# Shaping a nanobody against an Inovirus Gp2 family protein

The target is an Inovirus Gp2 family protein from Holothuria leucospilota, or possibly one domain of it. The site combines a helix, a neighbouring strand and the loop between them.

Target sequence: MASELGARQVRMVYLITYRKADCNVCNSREDFASKILSAFRSSGIKVMHWACSRENHQDGGHHYHMSVKLDQGRRWLRVKQTLEAEHSMKVNFSSTHVN

Starting nanobody: QVQLVESGGGLVQAGGSLRLSCAVSGRSFSHLAMGWFRQAPGKEREFVAGIIVIADQPYVADSAKGRFTISRDNAKNSVYLQMDSLKPEDTALYYCAAAPLSGLFSGSNEASYDYWGQGTQVTVSS

Backbone model:
Amino acid sequence: MASELGARQVRMVYLITYRKADCNVCNSREDFASKILSAFRSSGIKVMHWACSRENHQDGGHHYHMSVKLDQGRRWLRVKQTLEAEHSMKVNFSSTHVN
Amino acid sequence: QVQLVESGGGLVQAGGSLRLSCAVSGRSFSHLAMGWFRQAPGKEREFVAGIIVIADQPYVADSAKGRFTISRDNAKNSVYLQMDSLKPEDTALYYCAAAPLSGLFSGSNEASYDYWGQGTQVTVSS
């Protein structure tokens, strides 16, 4: 399990992971990406680049991953809270520094 | 499948204005990033402006900044490129392009866009 960033940390690049995704919340990479991008924008944050993927489990579950590069260093917590409040989507924010 | 139909091109005098339209069908409009590219004779195709539809987040190339505005109309599944203060060097074939939000995306990179229209000609006379 990748450790989540501290709530006050500021990054330009994040990895966002939705593990064991609820299919009633999110049913495609497009749906996942659209909710992520909308949540950043509603927090006043521009996303400049992204990469979105899905991993399928043998038990039929899905994990979604999205790396994002922002317009500048930004905190992440409000975006996570927006996704939880508006979409019931609990995601993990971590670093992509292993690039 | 996504189909893109451009319109609004034509002949205009320098200093004039045109609005290009791109109607989108075959897929959810809100789940696309849209772009406008142009290609002048003998030159490579270049990015002009784009928009992440769901976020209503525009991007405009430096060459078009202050003169061109991109917008969306969700009711008509369309994007528009408003081109003001046109110059002869804006003469080109203008293409509408669309990218899914999945996969890899960089808005000014034409390789990010999977779907392309046929283009609409813009000619600016001096």

Numbering runs sequentially along each chain, without an antibody scheme. All structures and binding effects here are computed, and none is measured.

The target's helix presents R29, E30, A33, S34, L37, S38 and R41, its loop includes K46 and V47, and its strand runs from M48 to C52. The starting nanobody meets E30 with CDR1, reaches the helix and loop with CDR2, and lays CDR3 against both helix and strand. Every change is made to the nanobody's current lead, initially this starting design.

## 1. What does L101V do in CDR3?

The modelled interface improves, and this design becomes the current lead. Like leucine, valine sits against target A33, S34, L37 and W50 and keeps a backbone hydrogen bond to W50. Binder S102 gains a backbone hydrogen bond to target R29, so the shorter side chain may let the loop settle differently.

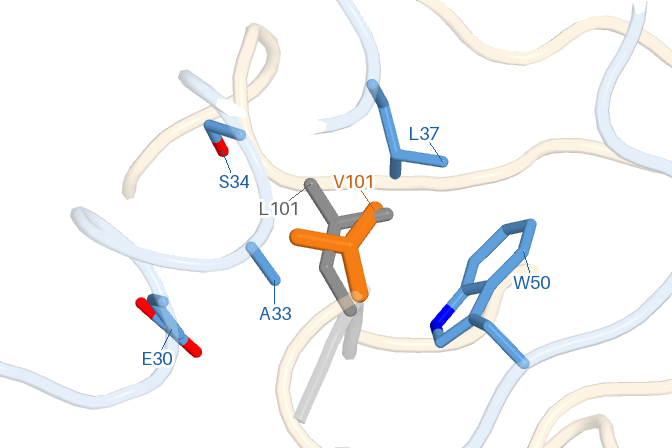
L101V near target E30, A33, S34, L37 and W50, with the old side chain gray, the new one orange and target residues blue. Each close-up shows one of several predicted models, with close polar atoms joined by dashes; the description keeps to bonds found in a majority of the models.

## 2. How does A55I in CDR2 fare with L104S in CDR3?

This design is expected to be a stronger binder and takes the lead. Where alanine meets only target R41, isoleucine also covers L37 and S38, and its backbone hydrogen bonds to R41. S104 keeps leucine's contact with target A51. Binder Y59 gains contacts with target V47 and M48, while binder I54 slips off S34. Broader nonpolar coverage of the helix plausibly helps, though neither change is tested alone.

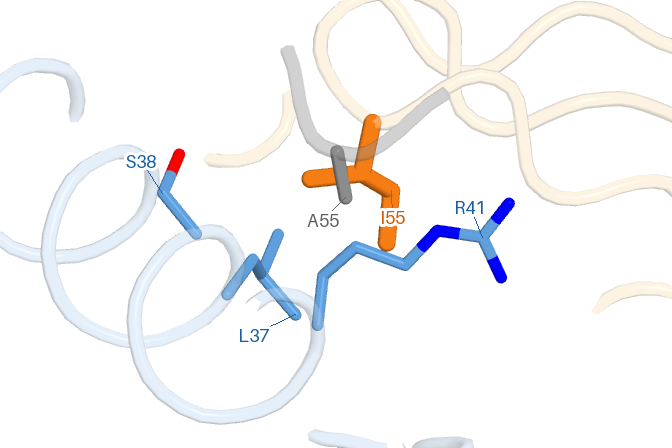
A55I beside target L37, S38 and R41.

## 3. What follows from I55L in CDR2 with P100Q and G103L in CDR3?

The modelled interface deteriorates sharply, leaving no reliable binding arrangement. In the current lead, I55 covers the helix, P100 grazes target E30, and G103 pairs its backbone with target C52. Replacing proline and glycine could reshape CDR3, but the changes cannot be separated.

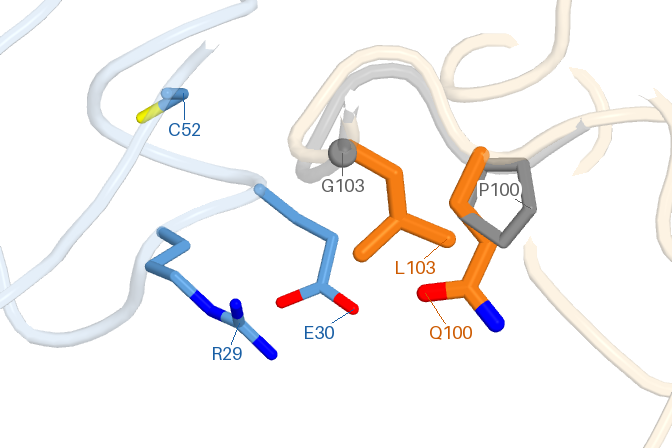
G103L and P100Q near target R29, E30 and C52.

## 4. What about I54F alone, in CDR2?

A much weaker binder is expected. Isoleucine only brushes target S34 and S38, whereas phenylalanine rests on S34. Meanwhile, binder V101 loses target A33. The ring may disturb nearby packing in this setting, though these small shifts hardly explain so large a drop.

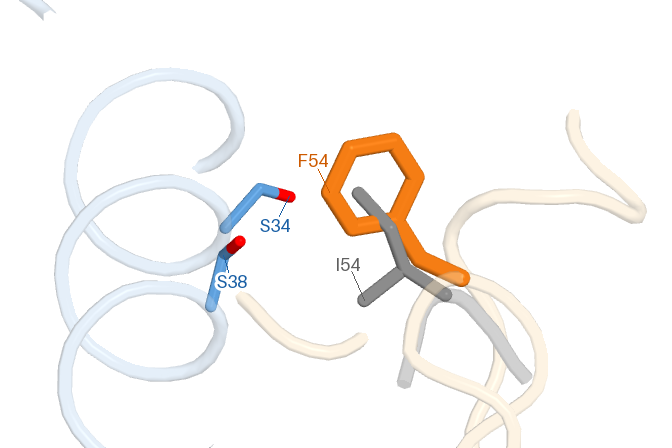
I54F beside target S34 and S38.

## 5. Where do I55R in CDR2 and F105P in CDR3 take the design?

Predicted binding is far weaker, and no dependable placement emerges. Arginine brings positive charge to a position beside target R41. Proline removes both the ring that lies on target W50 and the backbone NH available for strand pairing. Either could be responsible.

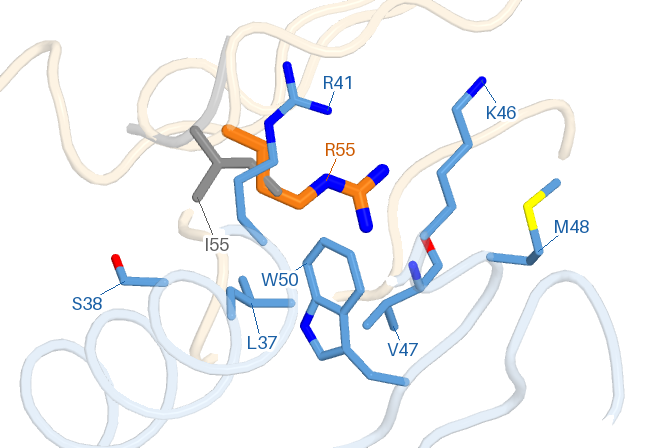
I55R, overlaid on the earlier design's pose, near target L37, R41, M48 and W50.

## 6. What happens with I55D, in CDR2?

The modelled interface deteriorates badly, with no convincing pose. Aspartate might seem a natural partner for target R41, but isoleucine also covers L37 and S38. The position probably needs nonpolar contact more than an opposite charge.

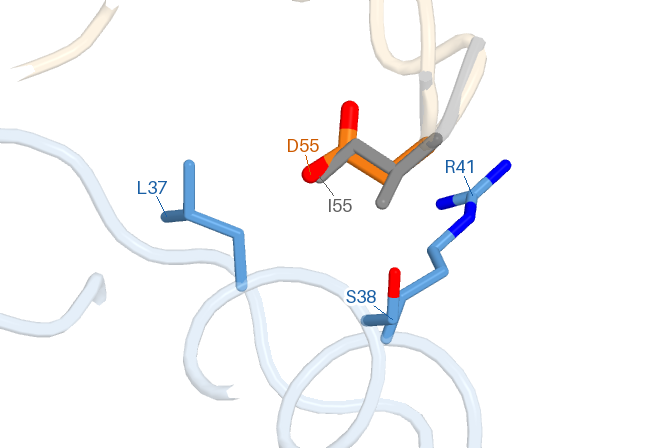
I55D, overlaid on the earlier design's pose, beside target L37, S38 and R41.

## 7. How does CDR3 respond to S104G?

This design is expected to bind much more weakly, and its position on the target is uncertain. Both leucine and serine rest on target A51 in earlier designs. Glycine has no side chain to offer and may also loosen the loop between G103 and F105, the binder residues that pair with the strand.

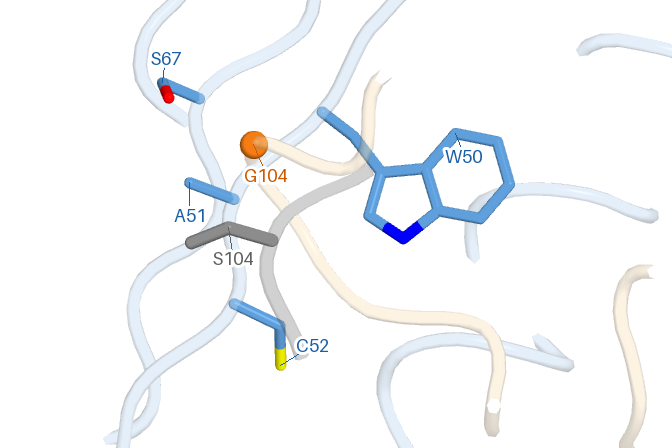
S104G, overlaid on the earlier design's pose, near target W50, A51 and C52.

## 8. What comes of H31S in CDR1 with S102A and S106D in CDR3?

Modelled binding falls steeply, and no trustworthy complex forms. In the current lead, H31 lies against target E30, S102 against R29 and E30, and S106 hydrogen bonds to target H49. Trimming the first two and charging the third may disturb several supports together.

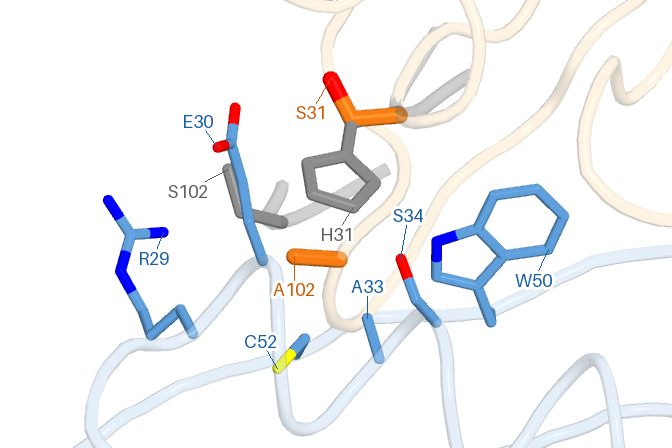
S102A and H31S, overlaid on the earlier design's pose, near target R29, E30 and S34.

## 9. How do I55Y in CDR2 and V101F and S102E in CDR3 combine?

The result is expected to be a far weaker binder, without a settled pose. Aromatic rings replace the compact side chains flanking target L37, and glutamate arrives near target E30 as well as R29. Crowding and charge repulsion are both plausible causes.

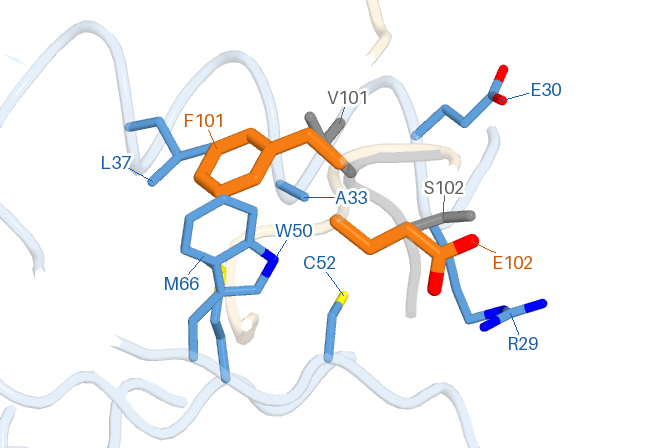
S102E and V101F, overlaid on the earlier design's pose, near target R29, E30, L37 and W50.

## 10. What is the effect of S102W, F105L and G107W in CDR3?

The modelled interface deteriorates severely, and the nanobody cannot be placed reliably. Tryptophans replace small residues beside target R29 and E30 and near M48 and H49, while leucine removes the ring lying on W50. The added bulk may keep CDR3 off the strand.

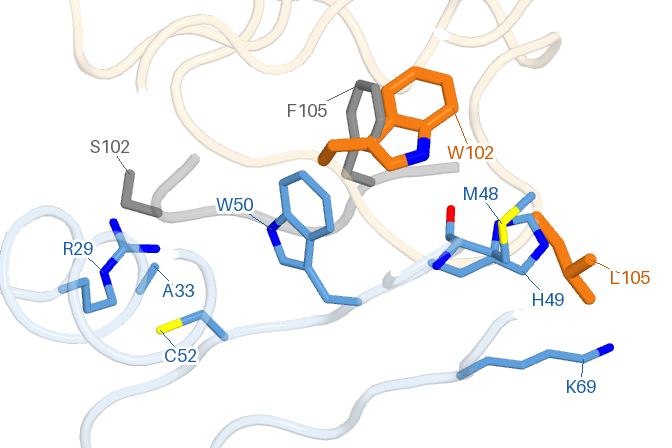
S102W and F105L, overlaid on the earlier design's pose, near target R29, H49 and W50.

## 11. What do I54F and P58T in CDR2 do alongside V101L in CDR3?

Predicted binding strengthens, and all three changes enter the current lead. F54 rests on target S34 and S38, which isoleucine only skims. T58 makes a backbone hydrogen bond to target K46, where proline has no steady contact. L101 trades target A33 for S34 while keeping L37 and W50. Since I54F alone is strongly unfavourable and design 1 prefers valine at 101, these choices appear to depend on their neighbours.

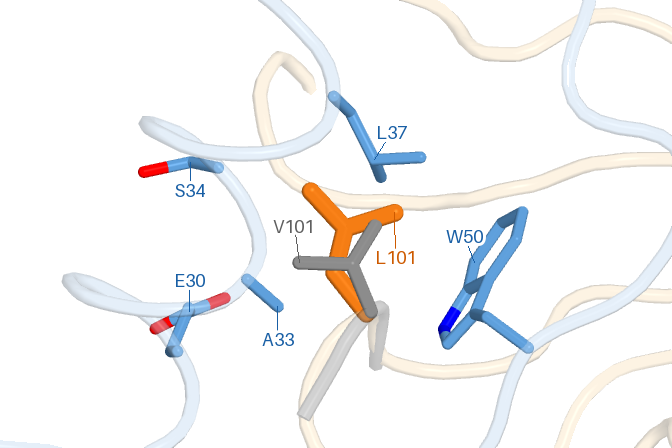
V101L near target A33, S34, L37 and W50.

## 12. How do H31K, I52V and S106G, one in each CDR, play out?

A much weaker binder is expected. K31 still lies against target E30, but V52 loses isoleucine's contact with target W50, and G106 gives up serine's hydrogen bond to target H49. Binder L101 also leaves L37. Packing seems to loosen across the site, with no single change clearly responsible.

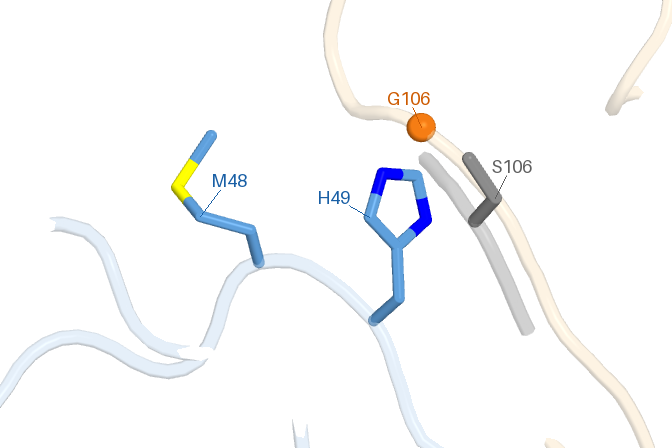
S106G beside target M48 and H49.

## 13. What happens when CDR3 takes S102N, G103L and G107E?

The modelled interface deteriorates greatly. L103 keeps the backbone bond to target C52 and now leans on R29, while N102 loses serine's hold on R29 and E30. E107, like glycine, only grazes the strand. Binder R27 loses its salt bridge to target E30, H31 also leaves E30, and L101 leaves S34. Extra bulk may push the nanobody away from this end of the helix.

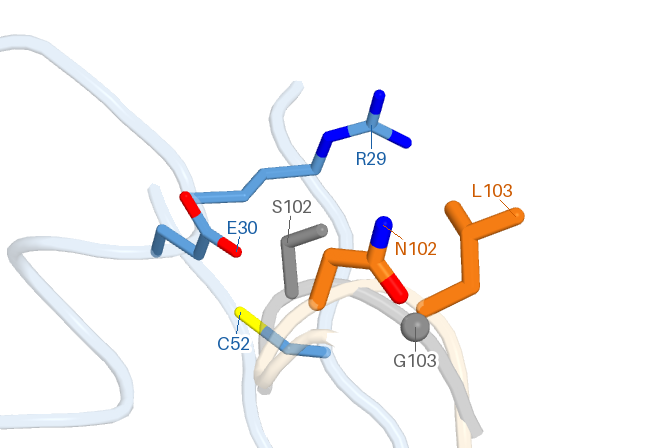
G103L and S102N near target R29, E30 and C52.

## 14. What do L101T and F105W bring to CDR3?

This design is expected to bind far more weakly, and it docks differently. T101 bonds to target W50 through the backbone but lacks leucine's packing on S34, L37 and W50. W105 pairs with target C52 instead of W50. The original nonpolar side chains may help hold the loop in register.

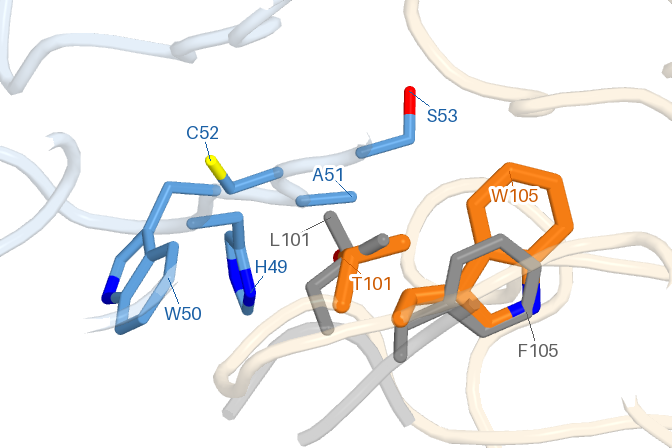
L101T and F105W near target W50, A51 and C52, with the old binder overlaid on the new pose.

## 15. How does CDR1 fare with F29I and H31K?

Predicted binding weakens. Binder position 29 has no steady target contact with either residue. Lysine could in principle pair with target E30, yet it only brushes the residue that histidine rests on. Binder F54 loses target S38, and L101 loses S34 and L37, suggesting that CDR1 influences how the other loops sit.

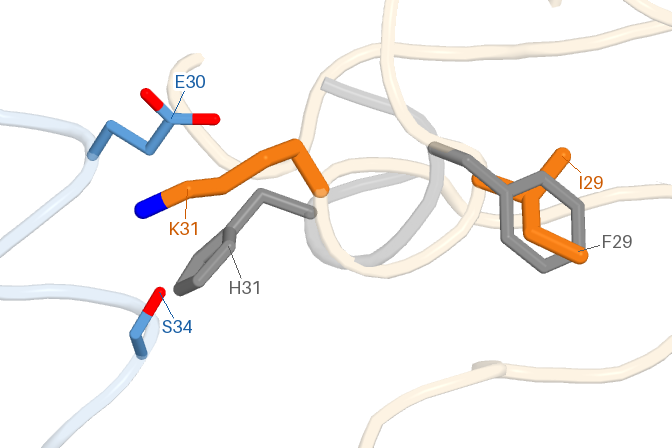
H31K and F29I near target E30 and S34.

## 16. What results from S30R in CDR1 with S102A and F105K in CDR3?

The modelled interface deteriorates. Binder R30, like serine, finds no steady partner. A102 stays against target R29 and E30, with its backbone bond moving from R29 to E30. K105 keeps the backbone pairing with target W50 and adds a bond to H49, but loses the ring's packing. Binder L101 gains a backbone bond to E30, while R27 and H31 let go of it. The new bonds apparently do not offset these losses.

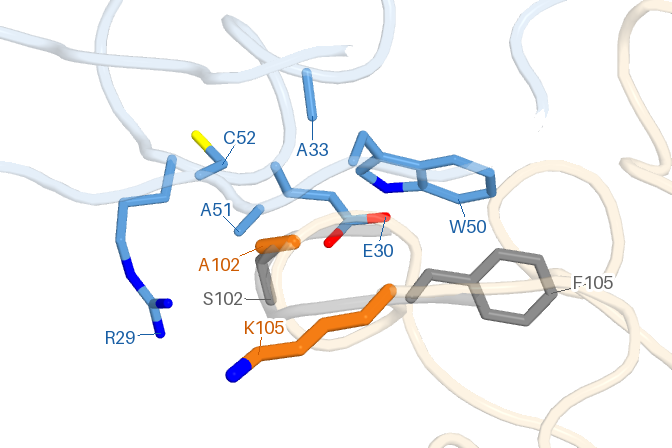
S102A and F105K near target R29, E30 and W50.

## 17. How does I52V in CDR2 fare with S106G and G107P in CDR3?

This design is expected to be a stronger binder and becomes the current lead. V52 keeps contact with target W50. G106 gives up the hydrogen bond to target H49, and both it and P107 only skim M48 and H49, so the contacts do not explain the gain. Design 12 shares I52V and S106G, which suggests that adding proline, keeping H31, or both make the difference. Proline may stiffen the loop.

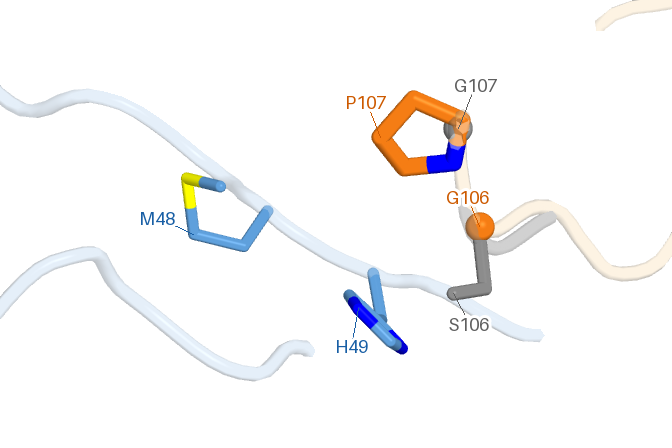
S106G and G107P beside target M48 and H49.

## What this target wants from a binder

Design 17 is the best overall, with a confidently modelled interface and much stronger predicted binding than the start. It carries I52V, I54F, A55I, P58T, L104S, S106G and G107P, with position 101 back at leucine.

Final nanobody: QVQLVESGGGLVQAGGSLRLSCAVSGRSFSHLAMGWFRQAPGKEREFVAGIVVFIDQTYVADSAKGRFTISRDNAKNSVYLQMDSLKPEDTALYYCAAAPLSGSFGPSNEASYDYWGQGTQVTVSS

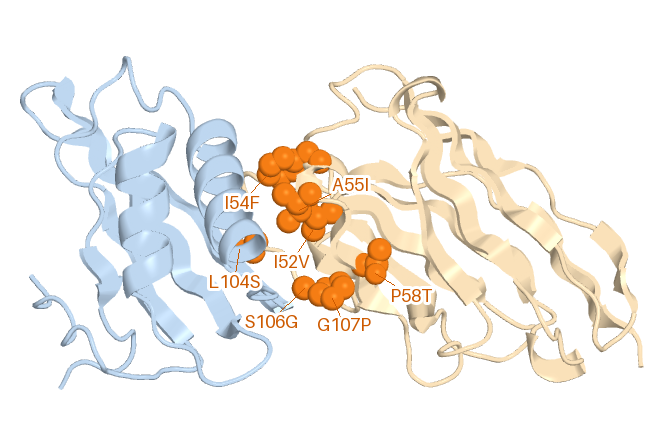
The final complex, with the target pale blue, the binder pale orange and side chains that differ from the start as orange spheres.

The predictions favor a CDR3 whose backbone pairs with the target strand, through G103 to C52 and F105 to W50. Around target L37 and W50 they favor nonpolar binder side chains: leucine or valine at 101, phenylalanine at 105, isoleucine at 55, and valine or isoleucine at 52. Small residues suit 102 and 103, although 104 appears to need a side chain against target A51.

At the edges, the favored designs keep binder R27 and H31 on target E30, and binder residues 57 to 59 along target K46 to M48. F54 is favored only together with T58 and L101, and G106 only in the design that also has P107.

The clearest changes to avoid, according to the predictions, are aspartate at 55 and glycine at 104, each tested alone. Bulk at 102 or 103, lysine at 31 and replacements for F105 also accompany weaker predicted binding, though always in combination with other changes.